User: What surface of the bacterial DUF433 domain-containing protein does this minibinder cover?

Target: METAILQRITIKPDVCNGKPTVRGMRITVETILQFLSAGDTIEAKLEVYPFLEKEDIQACIAFALKNLSFYKNDIQIAS

Starting binder: SPYSAAEIVSMLREARRELEAAPDSELNRFLEGTPVRLIFIQRRFPAEEEDPEKLQAVREALEEFVDVLIRRIEEAN

Backbone model:
């Protein structure tokens, strides 16, 4: 079951080689999370990328955590 | 050395409690730290863990955290 926030995440084979992206744009969830890991704030990201919304960044975070939950195999070590 | 399942569960449940206690005004600051915690947990859990109870406990703690996170994001928006 997909919540409203997660609807912002798109997976299309012809966009960024099928990687998860934001609203069909050519920016990946991975790119957004890498910037946050580098210490950038959400507000700083919105200033640099004015086409992004706060909810887009929140969606990336929620997707990554939901993806960990969905990839229980990584934790359960299924081979 | 890798973290045990119990340590990972404790870390996830502490993160969940912090998230539940955070006021809406602090939510984005909390979220800014979450990708680092997620990467740290993912890299430290041993690949060889085969105990189904330990794997289940970690899965449940992660799901509890994700449920709270999504709820807080939707409530704040």
């Amino acid at each position: 079951m997909e919540t409203a926030i997660l609807q912002r995440i798109t997976i299309k084979p012809d966009v960024c080689n099928g990687k998860p992206t934001v609203r069909g744009m050519r920016i990946t969830v991975e790119t957004i999370l890498q910037f946050l890991s580098a210490g950038d704030t959400i507000e700083a990201k919105l200033e640099v990328y004015p086409f992004l919304e706060k909810e887009d960044i929140q969606a990336c975070i929620a997707f990554a955590l939901k993806n960990l939950s969905f990839y229980k195999n990584d934790i359960q070590i299924a081979s | 050395s890798p973290y045990s399942a119990a340590e990972i569960v404790s870390m996830l449940r502490e993160a969940r409690r912090e998230l539940e206690a955070a006021p809406d005004s602090e939510l984005n600051r909390f979220l800014e730290g979450t990708p680092v915690r997620l990467i740290f947990i993912q890299r430290r859990f041993p690949a060889e863990e085969e105990d189904p109870e330990k794997l289940q406990a970690v899965r449940e703690a992660l799901e509890e955290f994700v449920d709270v996170l999504i709820r807080r994001i939707e409530e704040a928006n």

Reply: A mostly helical face, where hydrophobic target residues L36, I42, I61, L65 and L68 are bordered by polar ones such as Q58. The binder covers it with its second and third helices. All structures and binding outcomes here are predicted, not measured.

User: Binder L62, in helix 3, rests against target L68. Would you expect L62N to loosen the hold?

Reply: Yes, the predicted hold loosens, and the starting design remains the incumbent, or best so far. The variant has no reliable pose, so a cost from losing hydrophobic contact in this design is only an inference.

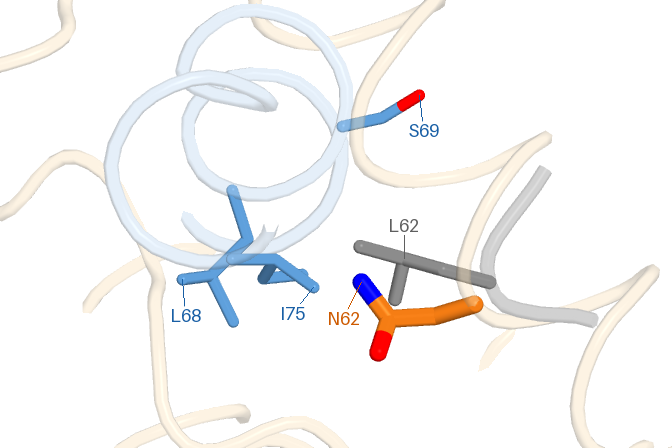
L62N overlaid on the earlier pose, with the old side chain gray, the new one orange and target L68, S69 and I75 blue. The close-ups each come from a single predicted structure, whose polar contacts are dashed; the text goes by what most predictions agree on, which may be fewer bonds.

User: Binder F65 touches target L65. Does F65W enhance binding?

Reply: No, it reduces predicted binding. The larger ring may be hard to fit, but the pose is too uncertain to tell.

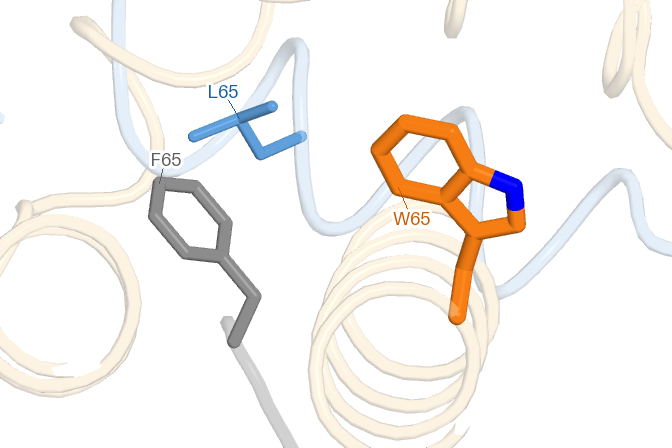
F65W overlaid on the earlier pose, beside target L65.

User: Evaluate L62F, again replacing the leucine against target L68: better binder, worse or equivalent?

Reply: Worse in the prediction, with no dependable placement. Hydrophobicity alone seems insufficient here.

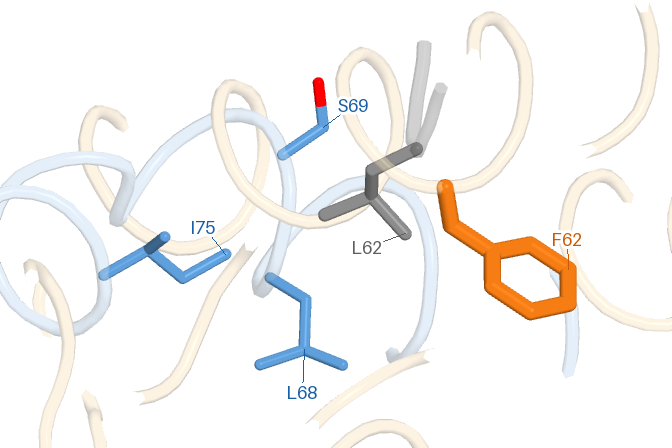
L62F overlaid on the earlier pose, near target L68, S69 and I75.

User: Binder L55, in helix 3, has no lasting target contact. Would L55T loosen the hold?

Reply: Yes, the modelled hold loosens, and no trustworthy pose shows why. Threonine branches close to the backbone and may destabilize the helix.

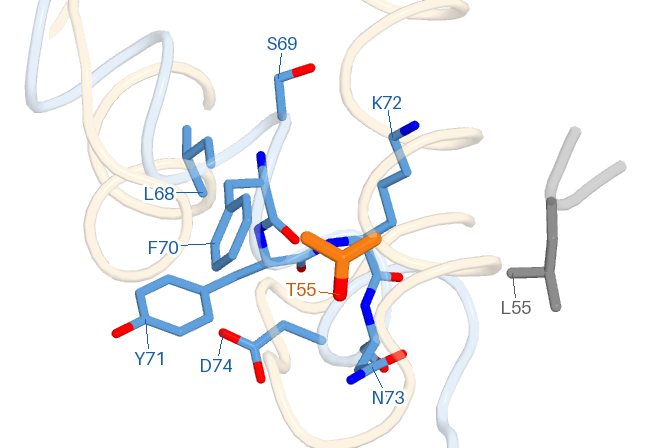
L55T overlaid on the earlier pose, with target L68 through D74.

User: Binder N28, in helix 2, touches target I42 and hydrogen-bonds to Q58. Does N28D enhance binding?

Reply: Yes, predicted binding improves, making this the incumbent. Aspartate keeps both contacts and adds a salt bridge to target K54. That charge pairing probably outweighs the packing lost at binder T34, P35 and F65.

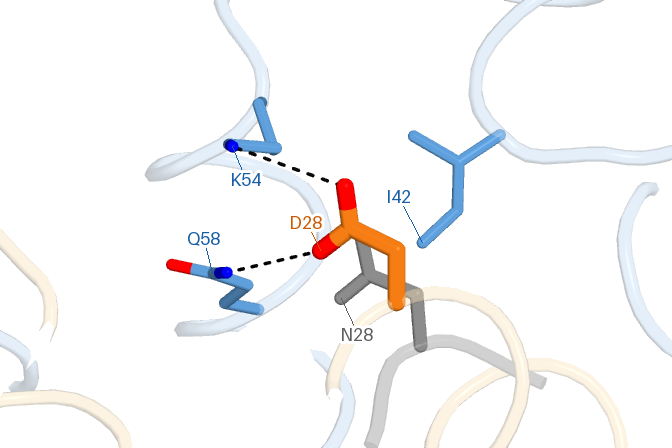
N28D with target I42, K54 and Q58.

User: Binder P35, in helix 2, now lies against target I61. Is P35A better, worse or equivalent?

Reply: Far better by prediction, so it joins N28D in the incumbent. Alanine only grazes target I61 and L65, but binder I8, I39 and F65 gain contacts with target F70, I61 and L65, respectively. Proline interrupts helical hydrogen bonding, so removing it plausibly lets the helix seat better.

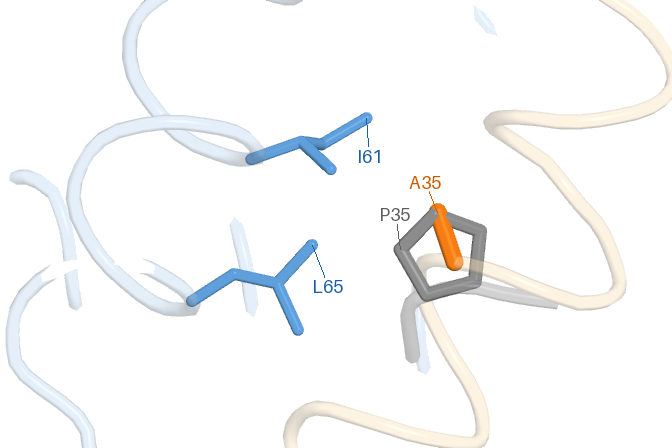
P35A with target I61 and L65.

User: Binder E32 touches target loop residues T41 and I42, hydrogen-bonding to the latter's backbone. Would E32D loosen the hold?

Reply: Yes, the computed hold loosens greatly. Aspartate makes the same contacts, so they do not explain the drop. Perhaps its shorter reach strains the bond.

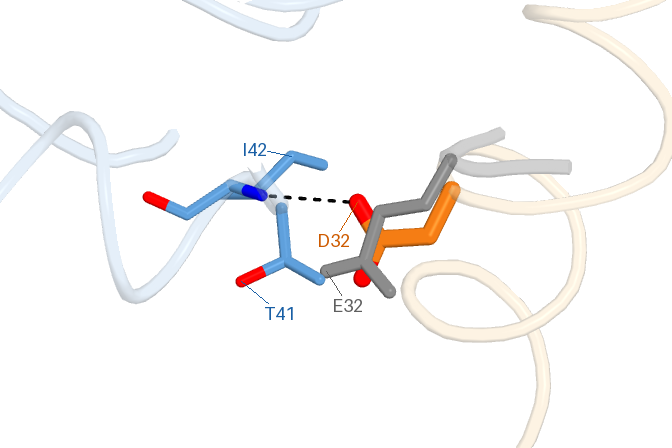
E32D with target T41 and I42.

User: Binder F45, in a loop, meets target F70. Does F45W enhance binding?

Reply: No, predicted binding falls steeply. Tryptophan lies against target L68 and S69 instead, and the binder shifts. Despite some new packing, binder V36 leaves target L36 and binder I39 leaves target I61, suggesting that the bulkier ring displaces helix 2.

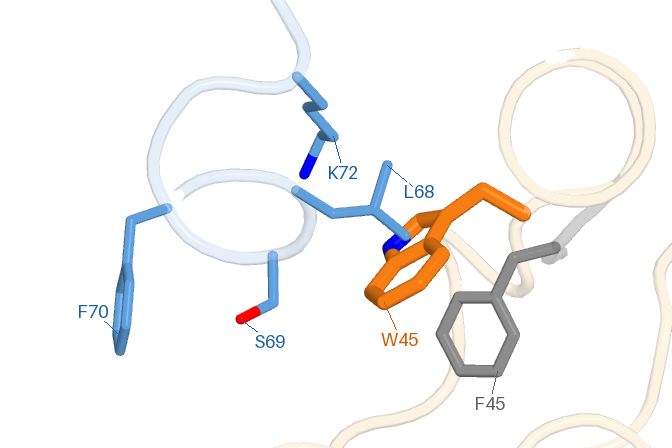
F45W with target L68, S69, F70 and K72.

User: Binder R59, in helix 3, leans on target Y71. How does R59F rate?

Reply: As a worse predicted binder. Phenylalanine only brushes target L68 and S69, and binder I8 and I41 lose target F70, although binder Q42 gains L68. A rigid ring may substitute poorly for arginine's flexible reach.

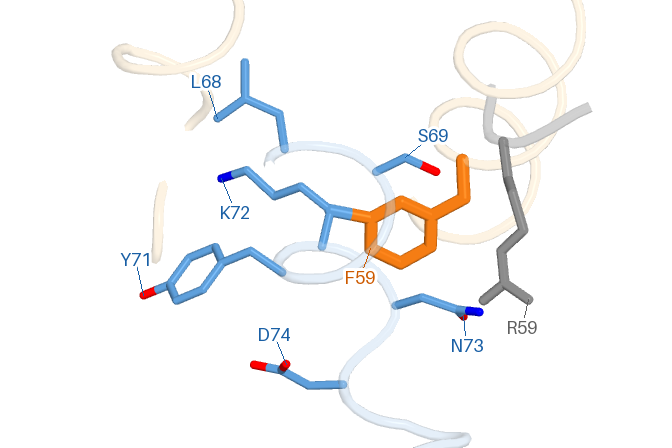
R59F with target L68, S69 and Y71 through D74.

User: Binder V66, in helix 3, sits against target L65 and K66. Would V66I loosen the hold?

Reply: Yes, considerably in the prediction. Isoleucine keeps both neighbors, but binder I70 loses target I5. One extra carbon may be enough to nudge the helix.

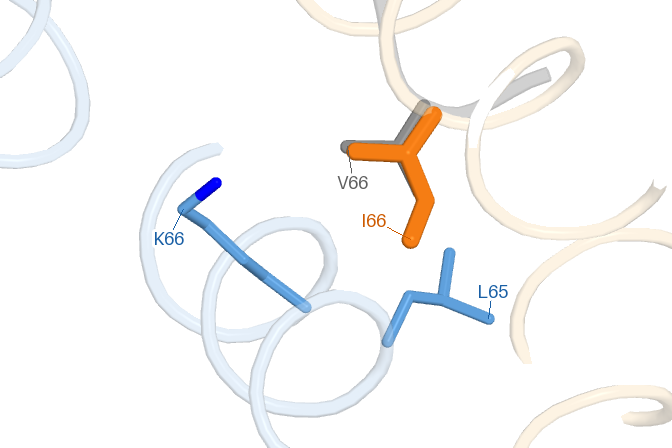
V66I with target L65 and K66.

User: Does V66R, at that same contact with target L65 and K66, enhance binding?

Reply: No, expected binding is much weaker, and no clear pose emerges. Both mutations enlarge the valine, which suggests limited room.

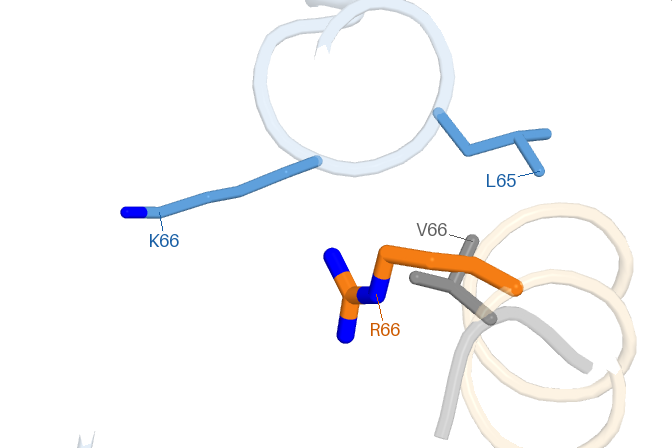
V66R with target L65 and K66.

User: Binder A35 lightly touches target I61 and L65. Evaluate A35M.

Reply: A much worse binder, as modelled. Methionine reaches target L33, A64 and L65, while binder I39 loses target I61, A64 and L65. Binder R29 gains a salt bridge to target E43, but binder D28 and E32 also approach that negative charge. The long side chain probably crowds out better packing.

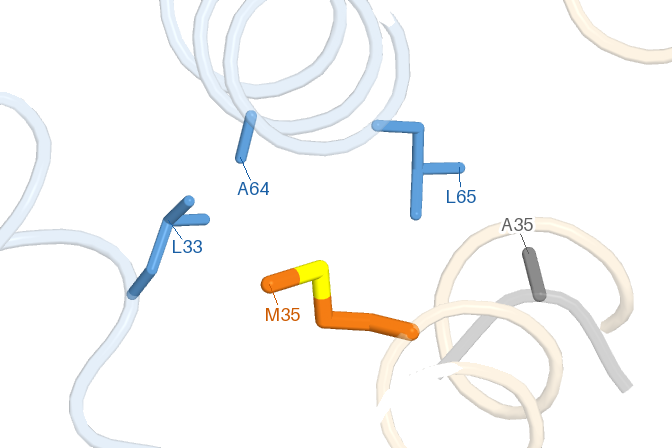
A35M with target L33, A64 and L65, the old binder overlaid on the new pose.

User: Binder V58, in helix 3, contacts target F70. Would V58R loosen the hold?

Reply: Yes, the predicted hold is far looser. Arginine finds no stable partner and the binder moves, separating its I8 and I41 from target F70 and its E74 from target T3. A long, charged side chain likely disrupts this hydrophobic cluster.

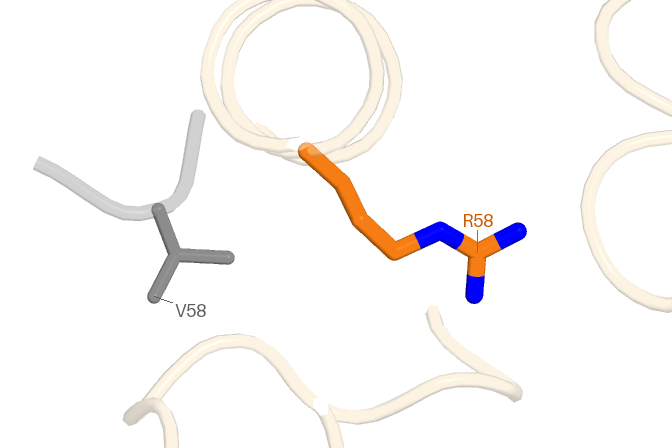
V58R, with the old binder overlaid on the new pose.

User: Binder E74, late in helix 3, hydrogen-bonds to target T3 and the backbone of A4 and I5, also resting on I5. Does E74K enhance binding?

Reply: No, it sharply reduces computed binding. Lysine keeps none of those contacts. Glutamate probably accepts bonds from backbone NH groups exposed at the start of the target helix, which lysine cannot do.

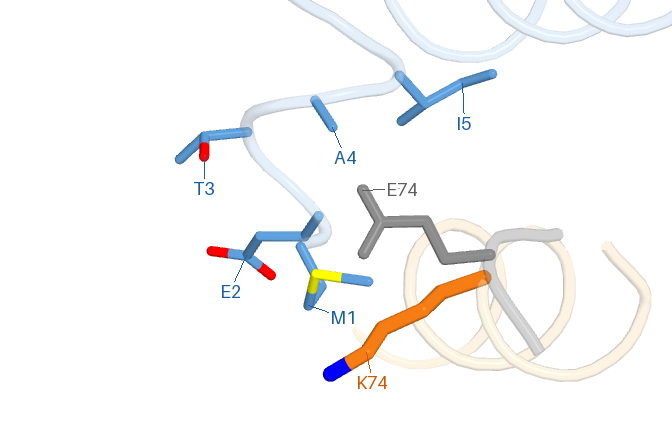
E74K with target M1 through I5.

User: Binder F40, in helix 2, covers target S37. Is F40N better, worse or equivalent?

Reply: Far worse by prediction. Asparagine makes no consistent contact, the pose changes, and binder V36 and I39 lose packing. The ring's broad surface may keep this helix seated.

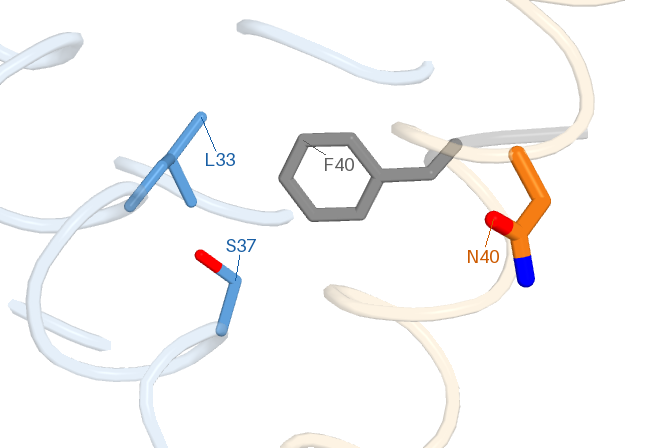
F40N with target L33 and S37.

User: Binder L31, in helix 2, nestles against target Q58 and I61. Would L31V loosen the hold?

Reply: Yes, the modelled hold loosens greatly. Valine reaches only Q58, the binder shifts, and its D28 loses target I42 and Q58. Leucine's length seems necessary to span the site.

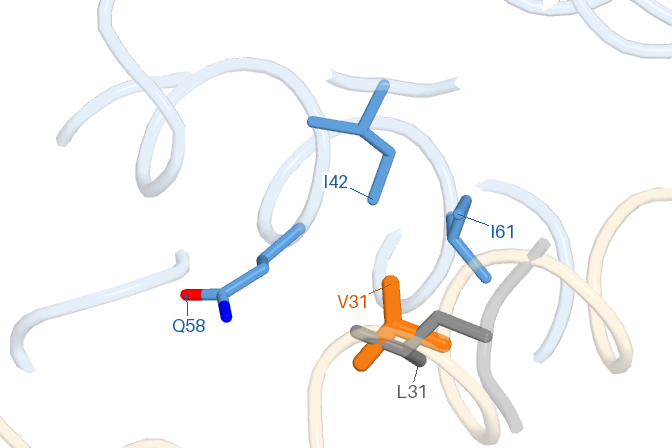
L31V with target I42, Q58 and I61.

User: In the incumbent, binder L62 still touches target L68. Does L62N enhance binding here?

Reply: Yes, it enhances predicted binding and is kept. Asparagine hydrogen-bonds to the backbone of target L65. Binder V36 gains target S37, binder Q42 gains target L68, and binder R43 forms a salt bridge with target E30, although binder I8 and I41 lose target F70. Since this mutation hurts in the first round, N28D and P35A may together position the binder so that the bond can form.

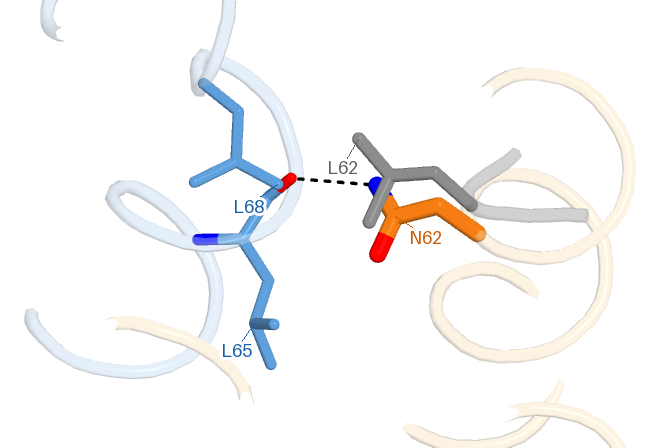
L62N with target L65 and L68.

User: Which design is best overall?

Reply: The one carrying N28D, P35A and L62N, which has a confidently modelled interface and is predicted to bind far better than the start.

Final binder: SPYSAAEIVSMLREARRELEAAPDSELDRFLEGTAVRLIFIQRRFPAEEEDPEKLQAVREANEEFVDVLIRRIEEAN

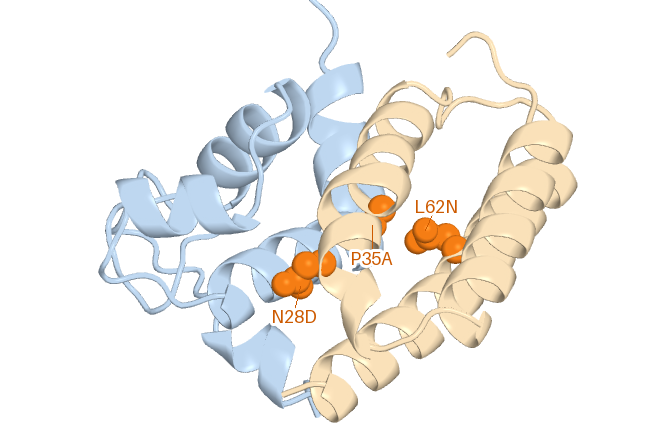
The final complex, with the target pale blue, the binder pale orange and the mutated side chains as orange spheres.

User: What does this target want from a binder?

Reply: The predictions favor a closely fitted hydrophobic center, with binder L31, V36, I39, F40, F65 and V66 covering target L33, L36, I61, A64 and L65, and a small, helix-friendly alanine at binder position 35. Around it they favor polar anchors: binder D28 for target K54 and Q58, binder R43 for target E30, and binder E32 and E74 for the target backbone at I42 and at A4 and I5. Binder N62 adds another backbone bond, but is favored only in the design already carrying D28 and A35.

On the binder, they disfavor extra bulk at 35, 45, 65 and 66, shorter side chains at 31, 32 and 40, positive charge at 58 and 74, threonine at 55, and phenylalanine at 59 or 62. Even conservative swaps can be costly, so length and shape deserve as much care as chemistry.